# Mutating a minibinder against a bacterial putative glucosamine-6-phosphate deaminase

The target sequence: MKMIVTEDYEEMSLVASHHVLGYITVPRRVNLAVTAGSTPKRMYEHLTAAVKGKAFYDRVHYYNFDEIPFRGQSREGVTISNLRQLFFTPAQIKEENIHKLTLDNAAQHDRQLEEAAVWI

The starting binder, 64 residues long: MNDKVIFIAKKDFPKLKNSKVYEEFEKLLEDEDDSPKTIRSKARKLAEKIYEETGGKGISIFIV

The predicted pose of the binder on its target:
Amino acid sequence: MKMIVTEDYEEMSLVASHHVLGYITVPRRVNLAVTAGSTPKRMYEHLTAAVKGKAFYDRVHYYNFDEIPFRGQSREGVTISNLRQLFFTPAQIKEENIHKLTLDNAAQHDRQLEEAAVWI
Amino acid sequence: MNDKVIFIAKKDFPKLKNSKVYEEFEKLLEDEDDSPKTIRSKARKLAEKIYEETGGKGISIFIV
């Protein structure tokens, strides 16, 4: 594994987004493991600009690799909700390509992530 | 298998290099045996220790 030191957060976000784009710009399905948070915000803005409205990237399937469930409710977890705001909604990611981690599917979810997954 | 890249901003690199966990982080960079999930889990734990060492400043990294 290699380390790249960038000048600042803006360059880190841009260069990381280009690295992700290199992984997903292929003529086959890619499983991408993603998370929310403040650190990836700018990276997701760059990725959104690159993939929004482009059918080629409908081959990418997104998996959150952690989750914080809401107790006693049927609503989605905190992580997946934040990912929708940060990326899935602005990038127009199809619901069928979003694979949510739940309490009931953790083992199956992990198996799908181990195959051809890119982690951010 | 390990074509992963860690991105860090220049301002955060001294915090990592001077941390008590820097040697463990270097071993993580050389890790070719662990799964992507395991590597990310280890990196997160090291970042948490740096967060504690720096009094809540921490570092920002991407692993892609």

The binder's first strand pairs with the target's strand from K2 to T6, backbone to backbone. Its second strand meets a largely hydrophobic patch around the target's M12, A16, P40 and M43, and its third helix lies near the target's F65, D110 and W119.

Every structure and binding change here is computed, and none is measured. Each step mutates the running best and is compared with it.

## Step 1: F to I at position 25, I to W at position 63

The binder's F25 rests on target M3, while I63 grazes target M1, W119 and I120. Does this pair increase binding, decrease it or leave it unchanged?

Prediction: a large decrease.

No reliable complex emerges. Tryptophan may be too bulky here, or removing the ring at 25 may loosen the binder. The starting design remains the running best.

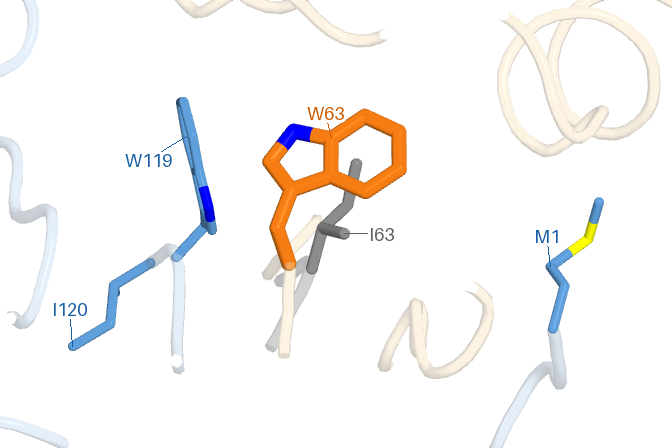
I to W at position 63 beside target M1, W119 and I120, with the old side chain gray, the new one orange and the target blue. Each close-up shows one of several predicted models, with close polar atoms joined by dashes; a bond that most other predictions lack is treated as absent in the text.

## Step 2: I to N at position 6, R to Y at position 40

The binder's I6 pairs with target K2 and I4 and touches M1. R40 lies against target F65 and W119 and hydrogen-bonds to I120's backbone. Would binding get stronger?

Prediction: no, it would weaken sharply.

The binding mode becomes uncertain, and the pair is dropped. Asparagine suits strands poorly, and tyrosine is unlikely to reproduce arginine's hydrogen bond.

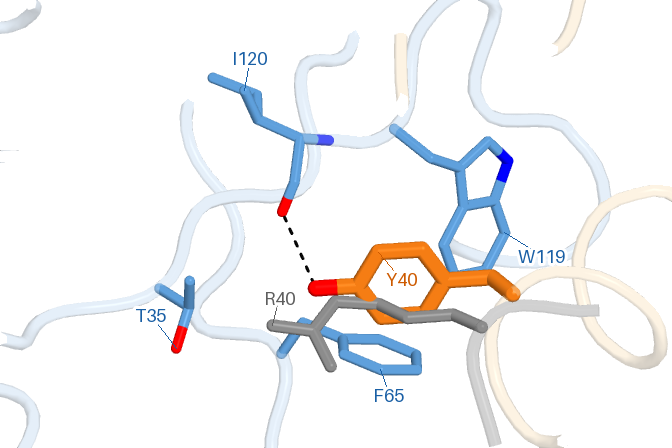
R to Y at position 40, with target T35, F65, W119 and I120.

## Step 3: A to G at position 9, V to I at position 64

The binder's A9 touches target D8, and V64 sits against target H19, V20 and I120. Any binding benefit?

Prediction: none, the pair is a serious liability.

These small changes leave no dependable pose and are discarded. Glycine may slacken the strand, or isoleucine may crowd a snug site.

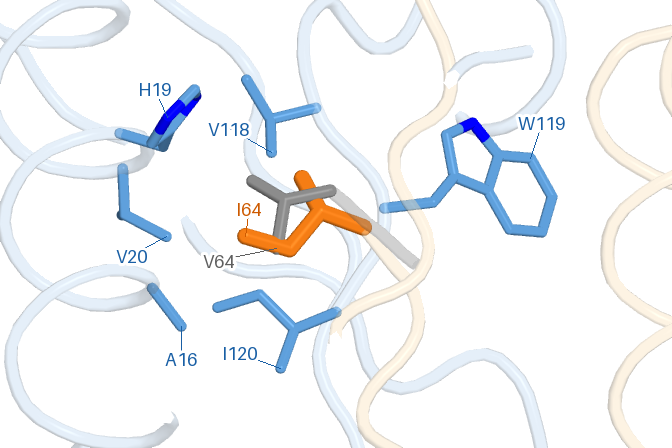
V to I at position 64, with target H19, V20 and I120.

## Step 4: F to Y at position 7, A to W at 9, L to N at 28, I to Y at 39

The binder's F7 nestles among target I4, M12, V15, A16 and H19, and A9 touches D8. I39 contacts target M1, which L28 only brushes. Are these mutations beneficial for engaging the target?

Prediction: no, they are highly detrimental.

The variant cannot be placed with confidence and is set aside. Burying a hydroxyl at 7 is one possible cost among several.

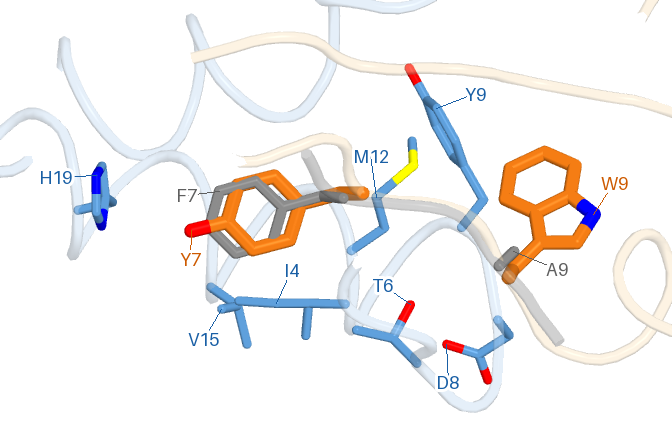
F to Y at position 7 and A to W at position 9, with target I4, D8, M12, V15 and H19.

## Step 5: I to F at position 8, F to P at 13, S to L at 19, F to R at 62

The binder's I8 pairs with the target strand and, like F13, covers target M3 and V5. S19 has no lasting contact, and F62 meets target M12, A16, T39, P40 and M43. What happens to binding?

Prediction: it becomes much weaker.

No convincing complex forms, so nothing is kept. Proline may disrupt the first helix, and arginine brings charge to a greasy patch.

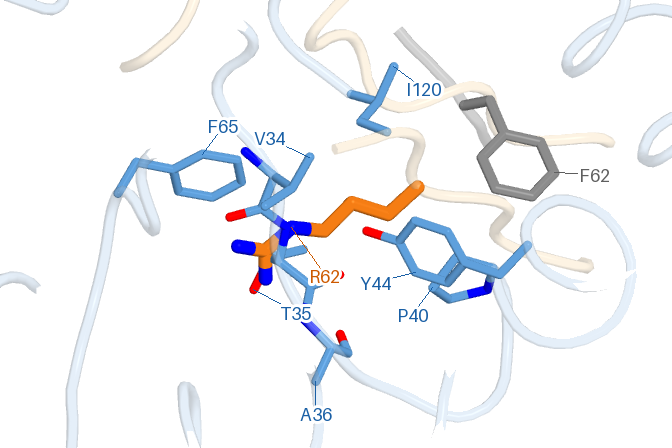
F to R at position 62, overlaid on the earlier pose, with target T35, P40, Y44 and F65.

## Step 6: D to M at position 3, K to W at 4, F to V at 7, K to R at 10

The binder's D3 hydrogen-bonds to target Y23, and K4 pairs with K2 and touches M1. F7 sits between the target's strand and helix, while K10 binds T6's backbone and salt-bridges to E7. Is binding strengthened, weakened or preserved?

Prediction: greatly weakened.

The pose is unresolved and the set is dropped. Valine probably underfills the space at 7, though any of these mutations could contribute.

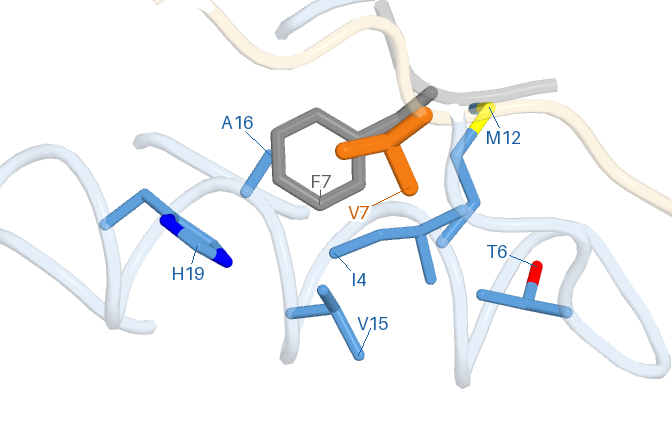
F to V at position 7, with target I4, M12, V15, A16 and H19.

## Step 7: F to Y at position 13, L to K at position 29

The binder's F13 covers target M3 and V5. L29 touches target M1 and M3 and makes a backbone hydrogen bond with M1. Does binding increase, decrease or hold?

Prediction: it decreases.

Y13 has no stable contact, and K29 only skims target M1. The binder also loses its hydrogen bond to Y23 and some packing on W119, despite new contacts from V5 and L28. More polar side chains seem to suit the target's methionines poorly. Neither mutation is kept.

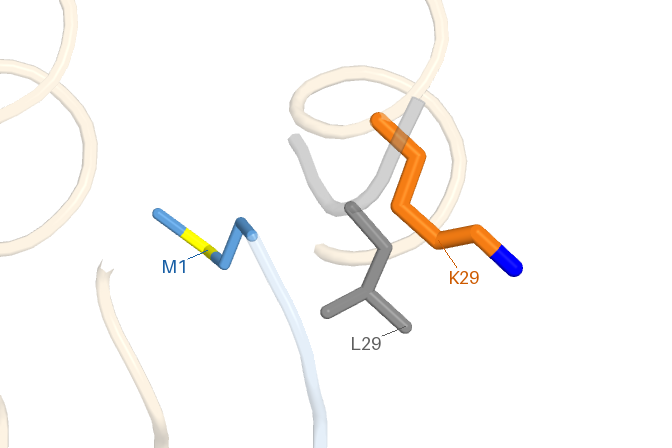
L to K at position 29 near target M1, with the old binder overlaid on the new pose.

## Step 8: I to R at position 6, P to L at position 36

The binder's I6 belongs to the strand pairing and touches target M1, while P36 leans on target W119. Would this pair tighten binding?

Prediction: no, binding would be far weaker.

With no trustworthy pose, the pair is discarded. As in step 2, a polar residue replaces a hydrophobic one at 6, but losing the proline may also matter.

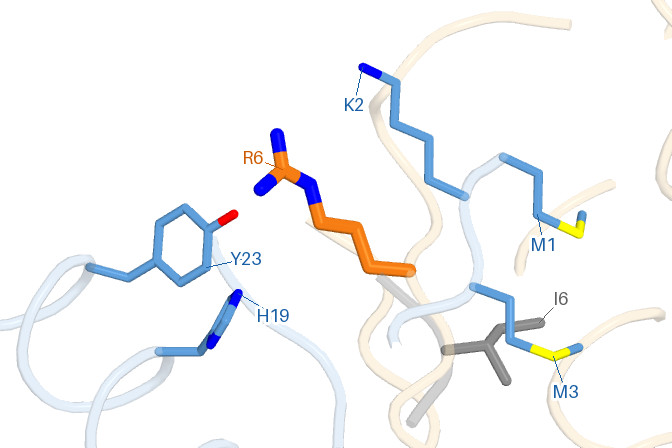
I to R at position 6, with target M1, K2 and M3.

## Step 9: D to W at position 3, L to M at 29, I to Y at 61, F to G at 62

The binder's D3 binds target Y23, L29 holds M1 and M3, I61 brushes T39, and F62 fills the patch around M43. Is there anything to gain?

Prediction: no, binding suffers badly.

No clear binding mode remains, and the starting design stays. Glycine at 62 is a plausible cause, since it offers the patch no side chain.

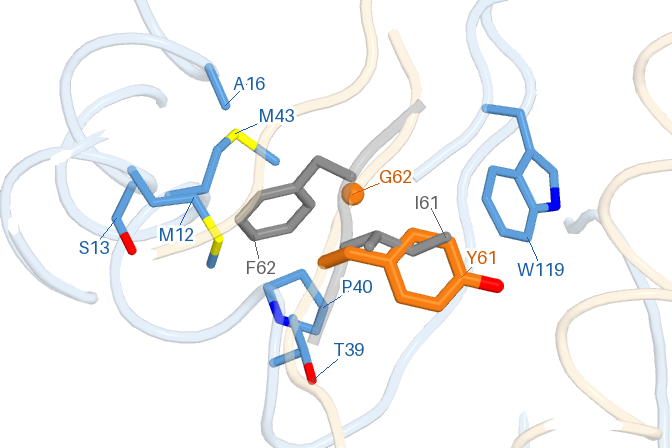
F to G at position 62 and I to Y at position 61, with target M12, T39, P40 and M43.

## Step 10: D to N at position 3, A to R at 9, Y to K at 22, I to L at 63

The binder's D3 binds target Y23, and A9 touches D8. Y22 has no regular partner, and I63 grazes target M1, W119 and I120. Do these mutations help engagement?

Prediction: yes, they are highly beneficial.

R9 now lies along target D8, Y9 and M12. N3 lets go of Y23, K22 stays clear of the target, and L63 still only grazes it. Elsewhere, I8 adds a hydrogen bond to target T6 and F62 reaches I120, while F25 loses M3.

Arginine's reach and its charge beside an aspartate could explain the gain, but no variant isolates it. All four mutations enter the new running best.

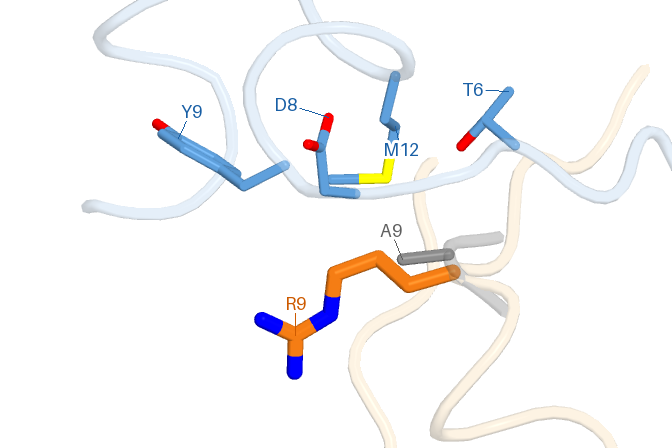
A to R at position 9, with target T6, D8, Y9 and M12.

## Step 11: K to R at position 37, F to M at position 62

The binder's K37 now rests on target W119, and F62 touches target A16, T39, P40, M43 and I120. What follows for binding?

Prediction: it becomes stronger.

R37 forms salt bridges with target D66 and D110 and hydrogen-bonds to F65's backbone. M62 settles against target M12, T39, P40 and M43. Arginine's broad charged tip can serve several partners, and flexible methionine may mold to the patch. Either could be responsible, and both join the running best.

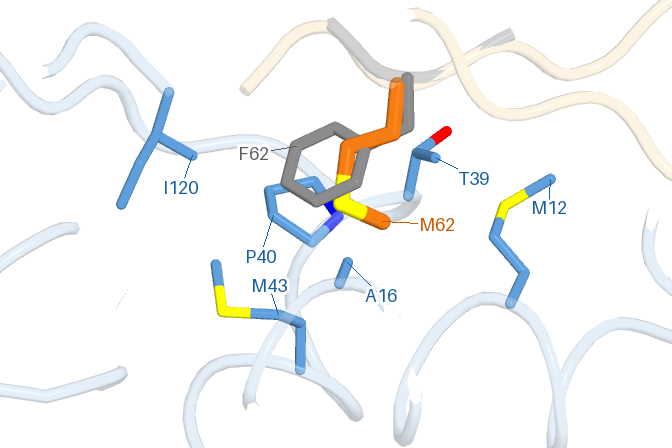
F to M at position 62, with target M12, T39, P40 and M43.

## Step 12: S to N at position 60, M to L at position 62

The binder's S60 brushes target M12, and M62 occupies the hydrophobic patch. Does this pair strengthen, weaken or preserve binding?

Prediction: binding is roughly preserved.

L62 keeps methionine's partners, suggesting that the patch accepts either, and N60 lightly touches target M12 and T39. K4 gains target W119, while I8 loses its extra bond to T6. The running best is unchanged.

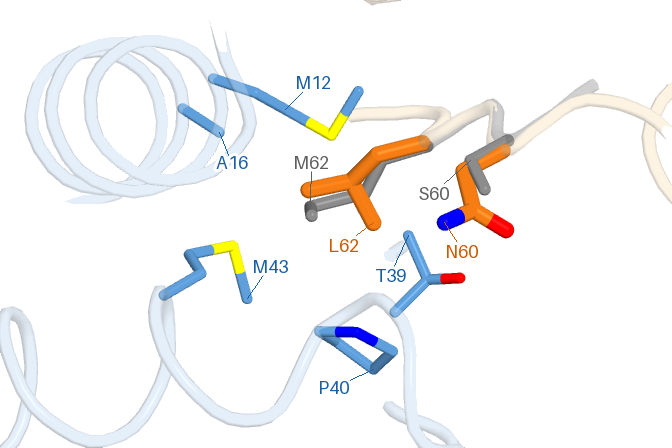
M to L at position 62 and S to N at position 60, with target M12, T39, P40 and M43.

## Step 13: K to R at position 4, V to M at position 5

The binder's K4 pairs with target K2 through its backbone, and V5 touches target I4. Does binding rise, fall or stay level?

Prediction: it stays about level.

R4 keeps the pairing and reaches target M1 and W119, while M5 adds H19. The extra contacts bring no evident advantage, so neither mutation is carried forward.

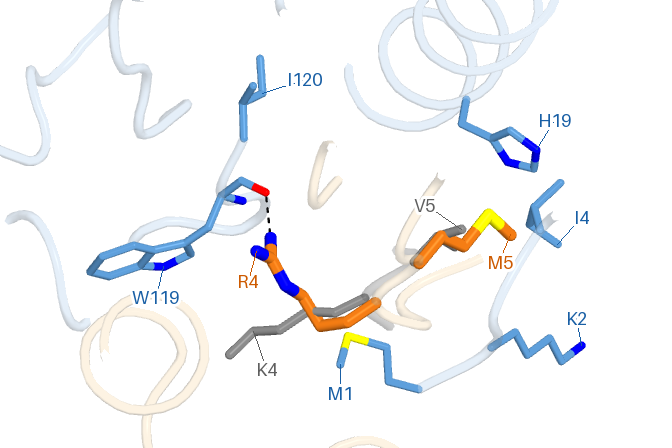
K to R at position 4 and V to M at position 5, with target M1, I4, H19 and W119.

## Step 14: K to N at position 4, I to D at 8, P to E at 36, R to F at 40

The binder's K4 and I8 pair with the target strand, I8 also covering M3 and V5. P36 touches target W119, and R40 contacts F65 and bonds to I120. Would binding improve?

Prediction: no, it would weaken greatly.

No credible pose is found, and the set is dropped. Aspartate puts charge against hydrophobic neighbors, and phenylalanine cannot supply arginine's hydrogen bond. Either could hurt.

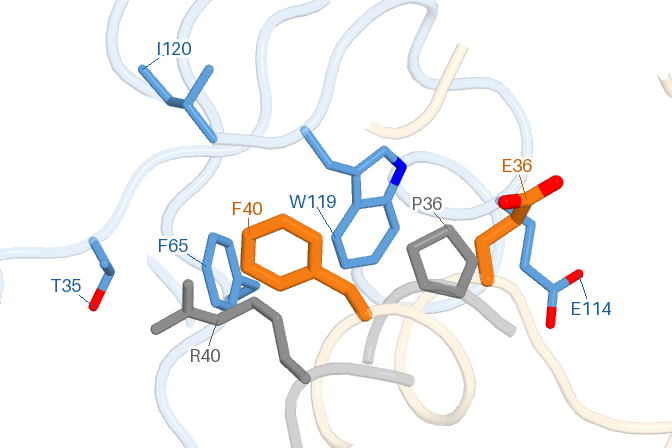
R to F at position 40 and P to E at position 36, with target F65, W119 and I120.

## Step 15: K to A at position 4, S to N at position 60

The binder's K4 makes its backbone link to target K2, and S60 skims target M12. Any benefit here?

Prediction: none, the cost is large.

A4 keeps the link, but the binder shifts, leaving N60 brushing target W119 and I120. Despite new contacts elsewhere, L29 loses target M1 and R9 loses M12. N60 was tolerated in step 12, so suspicion falls on alanine. The pair is discarded.

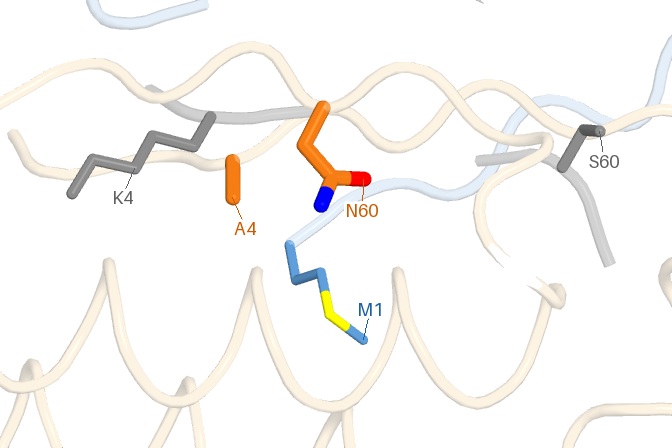
K to A at position 4 and S to N at position 60, with target M1.

## Step 16: K to A at position 4, R to H at position 40

The binder's K4 pairs with target K2, while R40 touches F65 and bonds to I120's backbone. Is this combination beneficial?

Prediction: no, it is strongly detrimental.

A4 touches target M1, and H40 meets F65 and W119 but misses the bond to I120. The binder shifts again, with the same losses at L29 and R9. This hints that lysine at 4 helps set the pose, although its contacts do not show how. Neither mutation is kept.

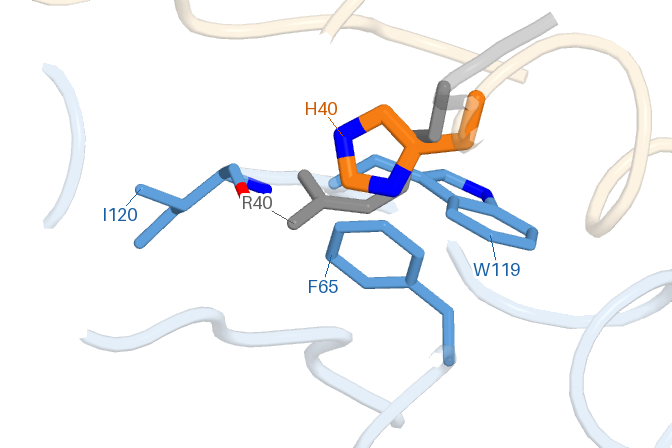
R to H at position 40 near target F65, W119 and I120, with the old binder overlaid on the new pose.

## Step 17: L to K at position 29, I to V at position 61

The binder's L29 holds target M1 and M3, and I61 just reaches target T39. How does binding respond?

Prediction: it becomes far weaker.

The complex has no reliable pose, and the running best stands. As in step 7, lysine may be too polar for the target's methionines, though valine's share is unknown.

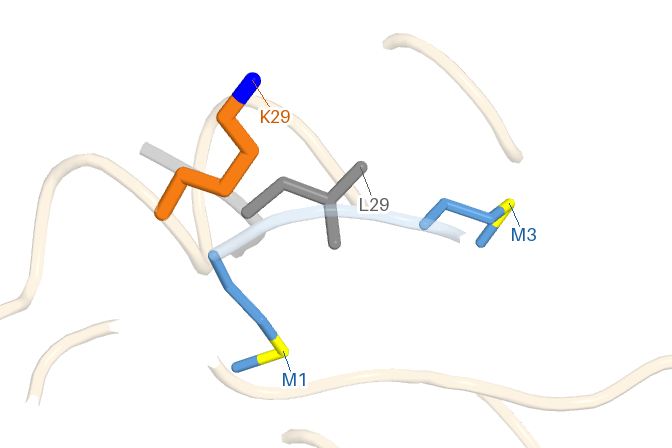
L to K at position 29, overlaid on the earlier pose, with target M1 and M3.

## Step 18: K to R at position 10, L to F at position 29

The binder's K10 bonds to target T6's backbone and salt-bridges to E7, while L29 holds M1 and M3. Is binding strengthened, weakened or preserved?

Prediction: substantially weakened.

R10 keeps lysine's contacts. F29 still touches target M1 but loses its backbone bond and the packing on M3. R40 trades target I120 for T35 and D66, and M62 adds A16. The ring at 29 seems the likelier problem, suggesting that shape matters alongside hydrophobicity. The pair is dropped.

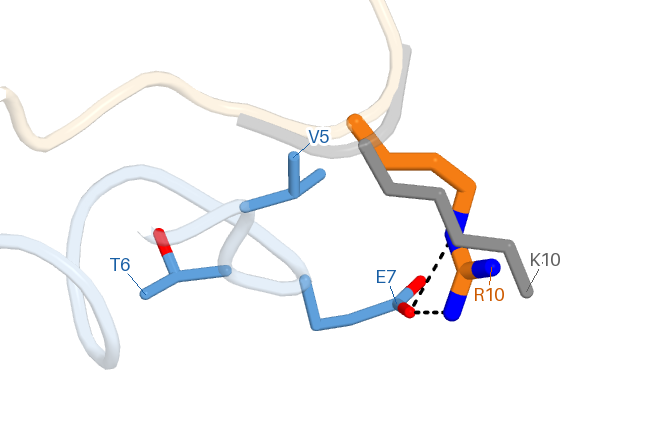
K to R at position 10, with target V5, T6 and E7.

## The final design

The best design overall comes from step 11: MNNKVIFIRKKDFPKLKNSKVKEEFEKLLEDEDDSPRTIRSKARKLAEKIYEETGGKGISIMLV

It carries N3, R9, K22, R37, M62 and L63. Its modelled interface is confident, and it is predicted to bind far better than the starting design.

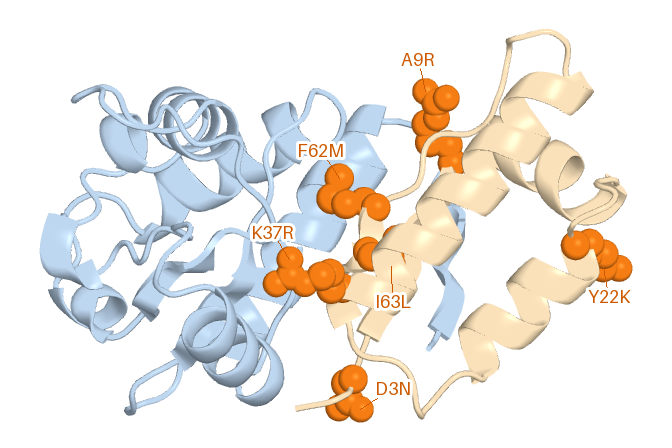
The final complex, with the target pale blue, the binder pale orange and the mutated side chains as orange spheres.

## What this target wants

The predictions favor an intact strand pairing through binder positions 4, 6, 8 and 10, with lysine or arginine at 4. Hydrophobic side chains flank it: I6, I8, F13 and L29 cover the target's M1, M3 and V5, while F7 lies against its helix. At binder position 62, methionine or leucine suits the patch around target P40 and M43.

Around the edges, the predictions favor long, positively charged binder residues: R9 beside target D8, K10 at E7, R37 between D66 and D110, and R40 reaching I120's backbone.

They disfavor variants with polar or charged replacements at the hydrophobic positions, glycine at 9 or 62, alanine at 4, a ring at 40, or any tested substitute for L29. Because mutations always came in groups, each single-position preference remains an inference.